Nanobody designs against a Bacillaceae adenosylcobinamide kinase

Target sequence: MQLVIGGAFSGKRNVVKNRHPGKLAWISAYDGRAVTEWKSCWDENATLVLEGWEKWLEDAIIQENDDEAVRKTLRNHFHYLMKEEQMRGEEVVLVMLEMGRGIVPMDSHYRRVRDLSGWVAQDAASLAREVHYVWHGVSERMK

Starting nanobody, numbered sequentially along the chain: QVQLQESGGGLVQAGGSLRLSCAASGNVSSIIAMGWYRQAPGKEREFVAAILRDGSTNYADSVKGRFTISRDNAKNTVYLQMNSLKPEDTAVYYCASNDEQYWGQGTQVTVSS

The predicted pose of the binder on its target:
């Protein structure tokens, strides 16, 4: 499992496409798709790309007031994806927005999203085989 | 699917100001970030500014202190206020959403000396 993380408009999509030139099953929260759609949309011989985890996280915190429960649910999802990756012999790429840069939001909802996104990104980074940080259209391998 | 429409481009003298608008339509609830890029003739498209749903902003070094990005959530519109314009700011300005997932058609900005 690989993690691609960087700020908004850092070039994360291009980094993924350049590193994974083969067939892609691209599932994006930015298209209004649910994170669970990979179960039916992951084609044979395709790299799975899951983009927009901060949007899926934002959707989850609307339904759950316990931040630790949200974090655990997403961490369990990462474990499930790692098992599916091994079983299929294909790769999973997680694409995450780095939200911890800049001014802390005044809105408590966006503070929850920011803080949880940071913790979920740490969990993904600990589980991923490779971590790529993206800025200014280039990437650096961090793990 | 999201559609982006830029407006507000034009001809302006050096030292002048111009305000660009980008109106979003379609699946606007999925928009986490909107931003501006520009492309001068014969050059690569370069990042200008971005604004996230949480209100945080980011700017290219070449425009910091001169350009301000803002948004009106009720109108699903993002603005780029460009002050102290220079001839090197001459370009087609493009609106983009969600890490360049969607693009507008562009609006021309020409800064004369």
């Amino acid at each position: 499992m690989q993690l691609v993380i960087g700020g908004a408009f850092s070039g994360k999509r291009n980094v993924v496409k350049n590193r994974h030139p083969g067939k892609l099953a691209w599932i994006s929260a930015y298209d209004g798709r649910a994170v669970t759609e990979w179960k039916s949309c992951w084609d044979e011989n395709a790299t799975l790309v899951l983009e927009g985890w901060e949007k899926w996280l934002e959707d989850a915190i609307i339904q759950e007031n316990d931040d630790e429960a949200v974090r655990k649910t997403l961490r369990n999802h990462f474990h499930y994806l790692m098992k599916e990756e091994q079983m299929r012999g294909e790769e999973v790429v997680l694409v995450m927005l780095e939200m911890g840069r800049g001014i802390v939001p005044m809105d408590s909802h966006y503070r929850r999203v920011r803080d949880l996104s940071g913790w979920v990104a740490q969990d993904a980074a600990s589980l991923a085989r490779e971590v790529h940080y993206v800025w200014h259209g280039v990437s650096e391998r961090m793990k | 699917q999201v559609q982006l429409q830029e407006s507000g481009g034009g001809l302006v003298q050096a030292g002048g100001s111009l305000r660009l608008s980008c109106a979003a339509s379609g699946n606007v609830s999925s928009i986490i970030a909107m931003g501006w890029y520009r492309q001068a003739p014969g050059k690569e498209r370069e990042f200008v500014a971005a604004i996230l749903r949480d209100g945080s902003t980011n700017y290219a070094d070449s425009v910091k202190g001169r350009f301000t990005i803002s948004r009106d959530n009720a109108k699903n519109t993002v603005y780029l206020q460009m002050n102290s314009l220079k001839p090197e700011d001459t370009a087609v300005y493009y609106c983009a959403s969600n890490d360049e997932q969607y693009w507008g058609q562009g609006t021309q900005v020409t800064v004369s000396s």

All structures here were computed, and every effect on binding is a prediction drawn from them, not a measurement.

Variant 1. Ser29Asp and Gly35Ser, both in CDR1, were predicted to diminish binding sharply relative to the starting design, which remained the template. Ser29 had only grazed target Lys55, and Gly35 target Phe9. The variant had no reliable bound model, and such faint original contacts did not explain the loss.

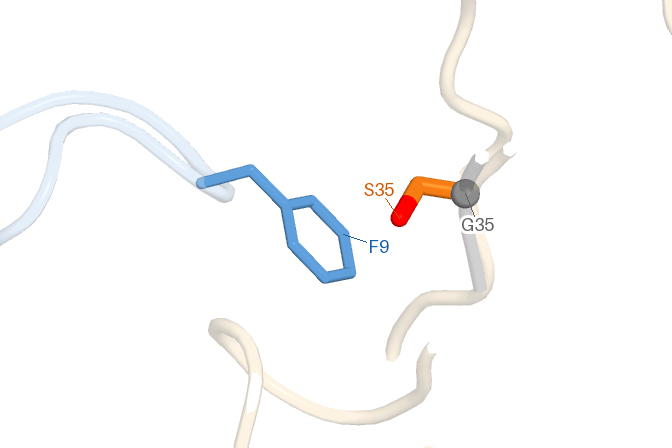
Gly35Ser beside target Phe9, with the old side chain in gray, the new one in orange and target residues in blue. Only one of the repeated predictions is pictured each time, with dashes for its possible hydrogen bonds; the text counts only contacts that most of the models share.

Variant 2. With Ser30Phe (CDR1), Asp54Glu (CDR2), Ser97Lys and Asn98Gly (both CDR3), predicted affinity was far lower, and the template was kept. Ser30 had hydrogen-bonded to the backbone of target Tyr30, and both it and Asn98 had rested against that residue. Asp54 had lain against target Pro105 and Tyr110, while Ser97 hardly reached Phe9. Phenylalanine cannot make serine's side-chain hydrogen bond, but with no trustworthy complex, no single change could be blamed.

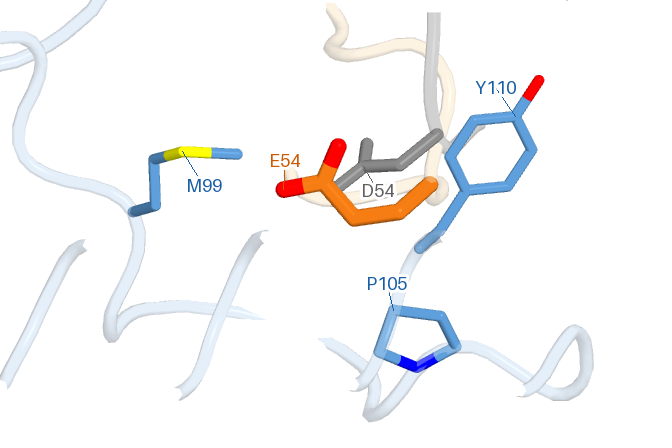
Asp54Glu with target Met99, Pro105 and Tyr110.

Variant 3. Leu52Ile in CDR2 outperformed the template in silico and replaced it. Leucine had contacted target Ala8; isoleucine kept that contact and also reached target Leu97. The two side chains are equal in size but isoleucine branches nearer the backbone, a shape that probably fitted this nonpolar patch better.

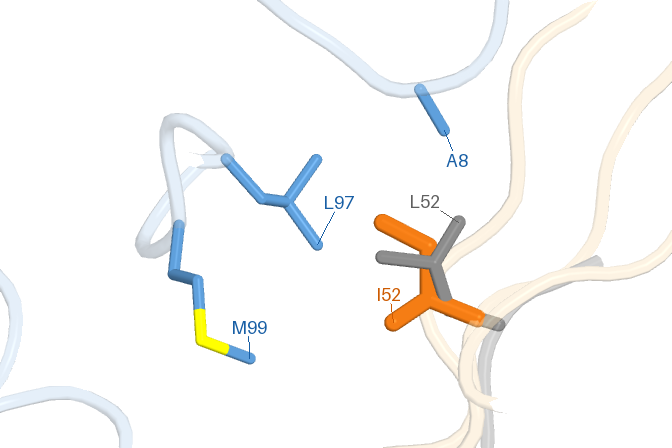
Leu52Ile with target Ala8, Leu97 and Met99.

Variant 4. Asp99Gln in CDR3 lowered predicted affinity greatly and was discarded. Asp99 had formed a salt bridge with target Lys12 and a hydrogen bond to the backbone of target Phe9. Glutamine is longer and neutral, and the variant could not be placed on the target with confidence, suggesting that the short, charged side chain anchored the loop.

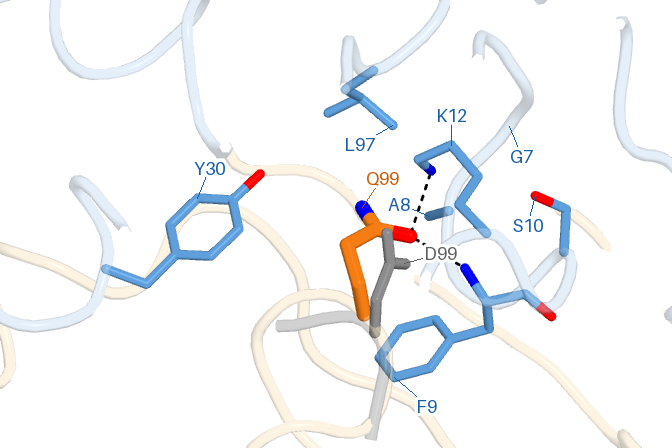
Asp99Gln with target Gly7, Ala8, Phe9, Ser10, Lys12, Tyr30 and Leu97.

Variant 5. Ile32Phe and Ala33Met in CDR1 were together predicted to boost binding, and both entered the template. Ile32 had touched target Tyr30 and Lys55, whereas Phe32 lay against Glu54, Lys55, Leu97 and Met99. Ala33 had met only target Phe9, while Met33 also reached Ala8, Tyr30 and Leu97. The larger side chains probably buried more nonpolar surface, outweighing the binder's Arg53 now sitting near the similarly charged target Lys55.

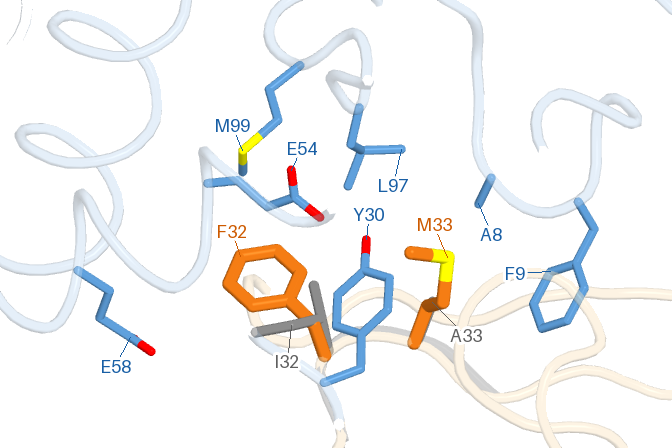
Ile32Phe and Ala33Met with target Ala8, Phe9, Tyr30, Glu54, Glu58, Leu97 and Met99.

Variant 6. Phe32Ser and Met34Glu (CDR1), Ala50Met (CDR2) and Ser97Phe (CDR3) underperformed by a wide margin in silico and were dropped. Ser32 touched target Tyr30 and hydrogen-bonded to Glu54, but gave up the ring's contacts with Lys55, Leu97 and Met99. Met50 added target Ala8 to its Phe9 contact, and the binder's Arg53 gained a hydrogen bond to target Tyr110. Positions 34 and 97 still only brushed Phe9. Lost nonpolar packing was a plausible cause, as was a charge at position 34, which usually faces a nanobody's core.

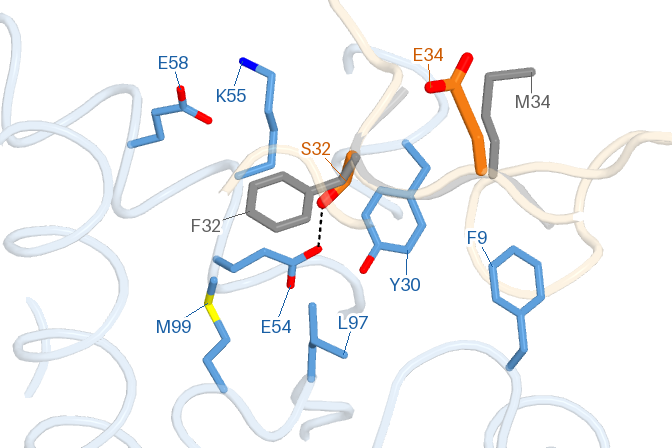
Phe32Ser and Met34Glu with target Phe9, Tyr30, Glu54, Lys55, Glu58, Leu97 and Met99.

Variant 7. Predicted affinity was much lower with Arg53Tyr (CDR2) and Ala96Tyr (CDR3), so the template stood. Arg53 had formed a salt bridge with target Glu58 and lain against Lys55 and Tyr110; Ala96 had been at the fringe of target Phe9. No dependable complex emerged. Removing the positive charge or crowding position 96 with a ring could each have contributed.

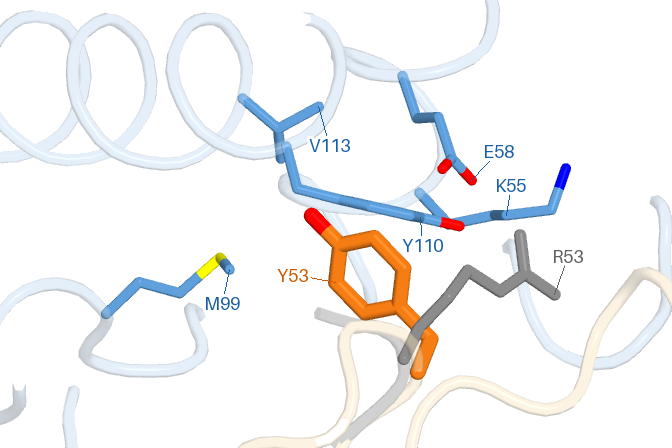
Arg53Tyr, laid onto the earlier design's pose, with target Lys55, Glu58, Met99, Tyr110 and Val113.

Variant 8. Phe32Tyr and Gly35Ser in CDR1 were predicted to diminish binding and were not retained. Tyr32 gained a hydrogen bond to target Glu58 and contact with Tyr30 but lost Met99, while Ser35 sat more closely against target Phe9 than glycine had. The binder's Met33 also lost target Leu97, and its Asp54 lost Met99. The new hydrogen bond apparently did not repay the lost nonpolar contacts, though either change could have shifted the fit.

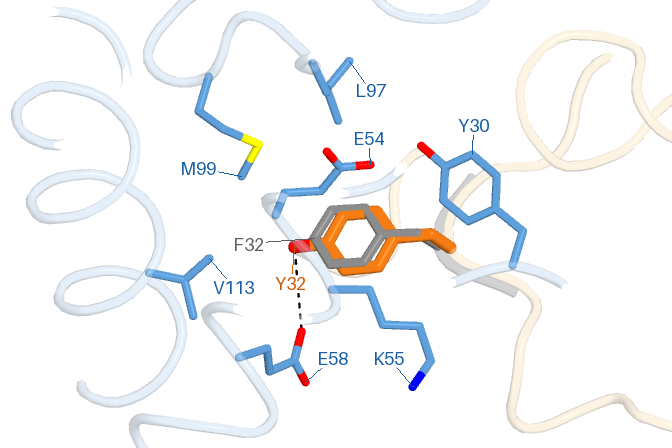
Phe32Tyr with target Tyr30, Glu54, Lys55, Glu58, Leu97, Met99 and Val113.

Variant 9. Arg53Lys and Asn58Asp (CDR2) with Asn98Gly and Glu100Asp (CDR3) gave higher predicted affinity, and all were carried into the template. Lys53 kept the salt bridge to target Glu58 and the Tyr110 contact without arginine's closeness to Lys55. The shorter Asp100 stayed against target Phe9 and added a salt bridge to Arg13. Gly98 largely gave up target Tyr30, and position 58 made no lasting contact before or after.

In CDR1, Asn27 gained a hydrogen bond to the backbone of target Asp31, Ser29 met Tyr30, Ser30 lost its hydrogen bond to Tyr30, and Phe32 traded Lys55 for Glu58. Better charge pairing was a likely benefit, but no change was tested alone.

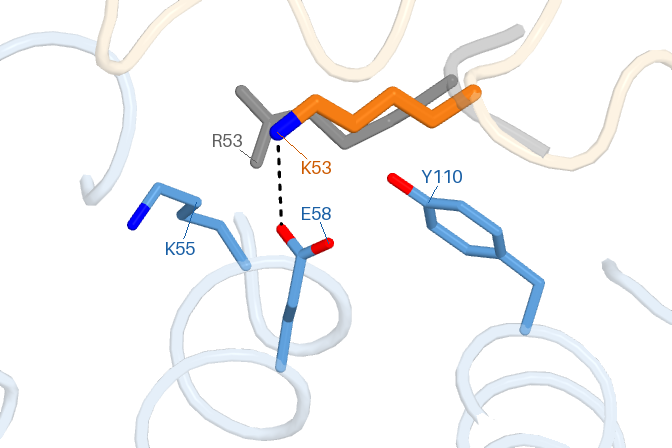
Arg53Lys with target Lys55, Glu58 and Tyr110.

Variant 10. Gly35Asp (CDR1), Asp54Gln and Ser56Asp (CDR2), and Gly98Arg (CDR3) underperformed the template heavily in silico and were set aside. Asp54 had rested on target Pro105 and Tyr110, while Ser56 had no persistent partner. Gly35 had skimmed target Phe9, and Gly98 Arg13 and Tyr30. The binding position became uncertain, perhaps because a carboxylate suited the Phe9 ring poorly or because Arg98 repelled Arg13.

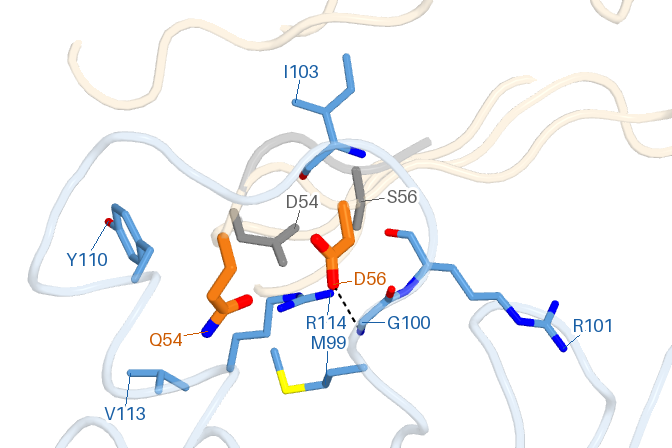
Asp54Gln and Ser56Asp with target Met99, Gly100, Arg101, Ile103, Tyr110, Val113 and Arg114.

Variant 11. Ala50Val (CDR2) and Gly98Tyr (CDR3) were predicted to diminish binding severely, leaving the template unchanged. Ala50 had sat against target Phe9, and Gly98 had lightly touched Arg13 and Tyr30. Both replacements added bulk and may have crowded the interface, although there was no credible bound structure to confirm it.

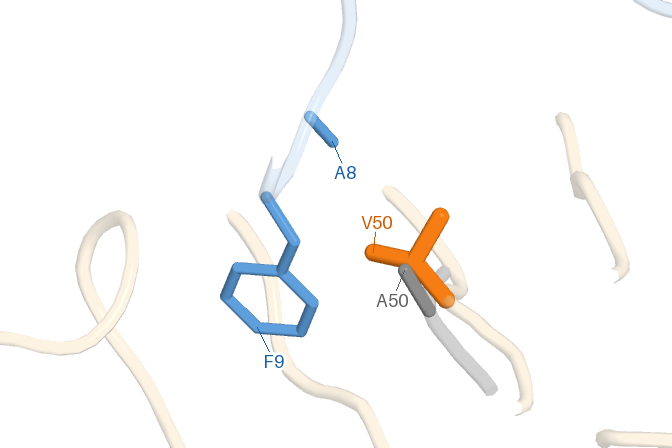
Ala50Val with target Ala8 and Phe9.

Variant 12. For Phe32Ile (CDR1), Ala50Phe and Ser56Leu (CDR2), and Tyr102Lys (CDR3), predicted affinity fell steeply, and none was kept. Phe32 had spanned target Glu54, Glu58, Leu97, Met99 and Val113. Tyr102 had lain against target Tyr30 and hydrogen-bonded to Asp31, Ala50 had adjoined Phe9, and Ser56 had lacked a stable contact. The complex could not be modelled reliably. Removing both aromatic rings while forcing another in beside Phe9 may have spoiled the fit.

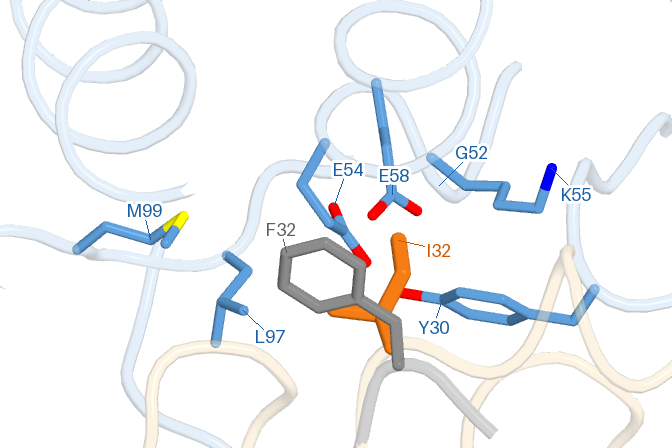
Phe32Ile, laid onto the earlier design's pose, with target Tyr30, Gly52, Glu54, Lys55, Glu58, Leu97 and Met99.

Variant 13. Asp99Val in CDR3 underperformed drastically in silico and was rejected. Valine could make neither aspartate's salt bridge to target Lys12 nor its side-chain hydrogen bond to the Phe9 backbone, and no convincing complex was obtained. As with glutamine, losing the carboxylate seemed costly, even though Asp99 lay near the negatively charged target Glu51.

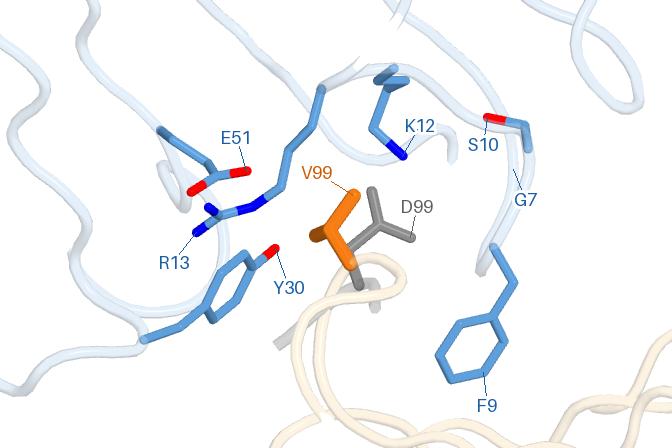
Asp99Val with target Gly7, Phe9, Ser10, Lys12, Arg13, Tyr30 and Glu51.

Variant 14. Met34Thr (CDR1) with Gly98Asn, Asp100Glu and Gln101Ala (CDR3) had lower predicted affinity and did not displace the template. Glu100 kept target Phe9 but lost the Arg13 salt bridge, and Ala101 lost glutamine's hydrogen bonds to Arg13 and Asp31. Asn98 regained target Tyr30, while position 34 remained marginal. In CDR1, Ser30 recovered its hydrogen bond and Phe32 its Lys55 contact, but Asn27, Ser29 and Phe32 lost target Asp31, Tyr30 and Val113, respectively. The thinner polar network around Arg13 and Asp31 probably contributed to the decline.

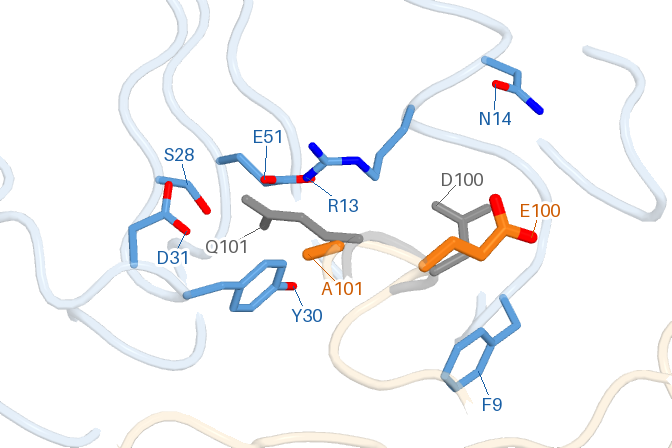
Gln101Ala and Asp100Glu with target Phe9, Arg13, Asn14, Ser28, Tyr30, Asp31 and Glu51.

Variant 15. Ile52Leu (CDR2) with Ala96Ile, Gly98Met and Gln101Trp (CDR3) was predicted to diminish binding strongly and was not adopted. Ile52 had contacted target Ala8 and Leu97, and Ala96 Phe9. Gly98 had been just within reach of target Arg13 and Tyr30, and Gln101 had hydrogen-bonded to Arg13 and Asp31. No well-defined binding position remained, possibly because the bulkier CDR3 no longer fitted and had lost glutamine's amide.

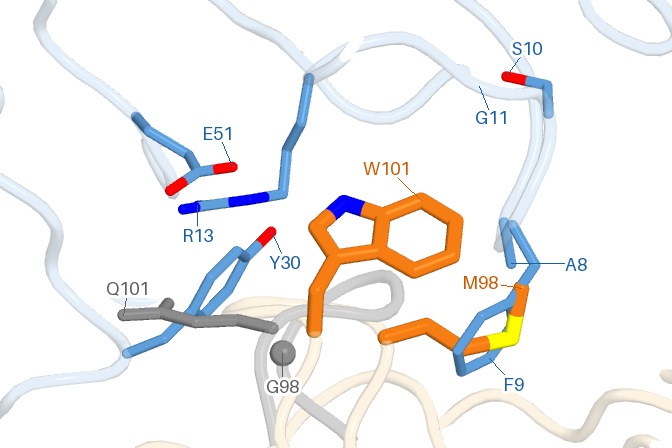
Gln101Trp and Gly98Met, laid onto the earlier design's pose, with target Ala8, Phe9, Ser10, Gly11, Arg13, Tyr30 and Glu51.

The best design overall was variant 9, carrying Ile32Phe, Ala33Met, Leu52Ile, Arg53Lys, Asn58Asp, Asn98Gly and Glu100Asp. Its interface was modelled with confidence, and its predicted affinity was far higher than that of the starting nanobody.

Final sequence: QVQLQESGGGLVQAGGSLRLSCAASGNVSSIFMMGWYRQAPGKEREFVAAIIKDGSTDYADSVKGRFTISRDNAKNTVYLQMNSLKPEDTAVYYCASGDDQYWGQGTQVTVSS

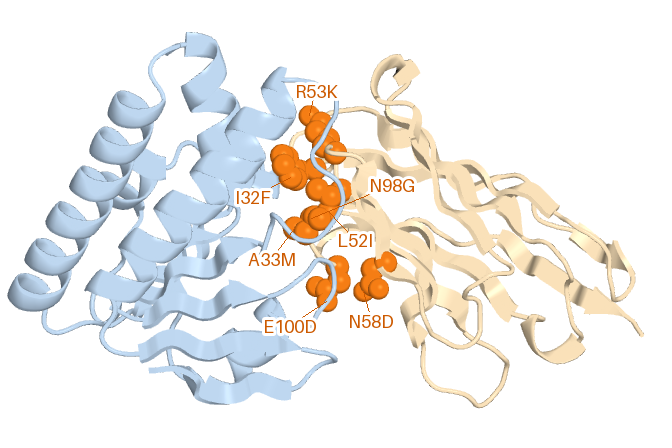
The whole final complex, with the target in pale blue, the binder in pale orange and side chains that differ from the start as orange spheres.

The predictions favored a nonpolar center flanked by matched charges. Target Phe9, in a loop, was surrounded by the binder's Met33, Ala50, Ala96 and Asp100 and by framework Tyr37 and Phe47. The neighboring surface of target Ala8, Leu97 and Met99 suited large hydrophobic side chains: Phe32, Met33 and the branched Ile52.

The clearest predicted requirement was aspartate at binder position 99, facing target Lys12 and the Phe9 backbone, since both replacements were very costly on their own. Evidence from combined changes also favored Asp100 opposite target Arg13, a positive residue at 53 opposite Glu58, and the hydrogen-bonding Gln101 and Tyr102 near Asp31. Binder Asp54 covered target Pro105 and Tyr110, while Asn27, Ser29 and Ser30 lined Tyr30 and Asp31.

The predictions argued against neutralizing position 99 and, less directly, against a smaller or more polar residue at 32, anything larger than glycine at 35 or alanine at 50 and 96, and bulky side chains at 98. Those last cautions came only from variants with several changes, so the cost of each remained uncertain.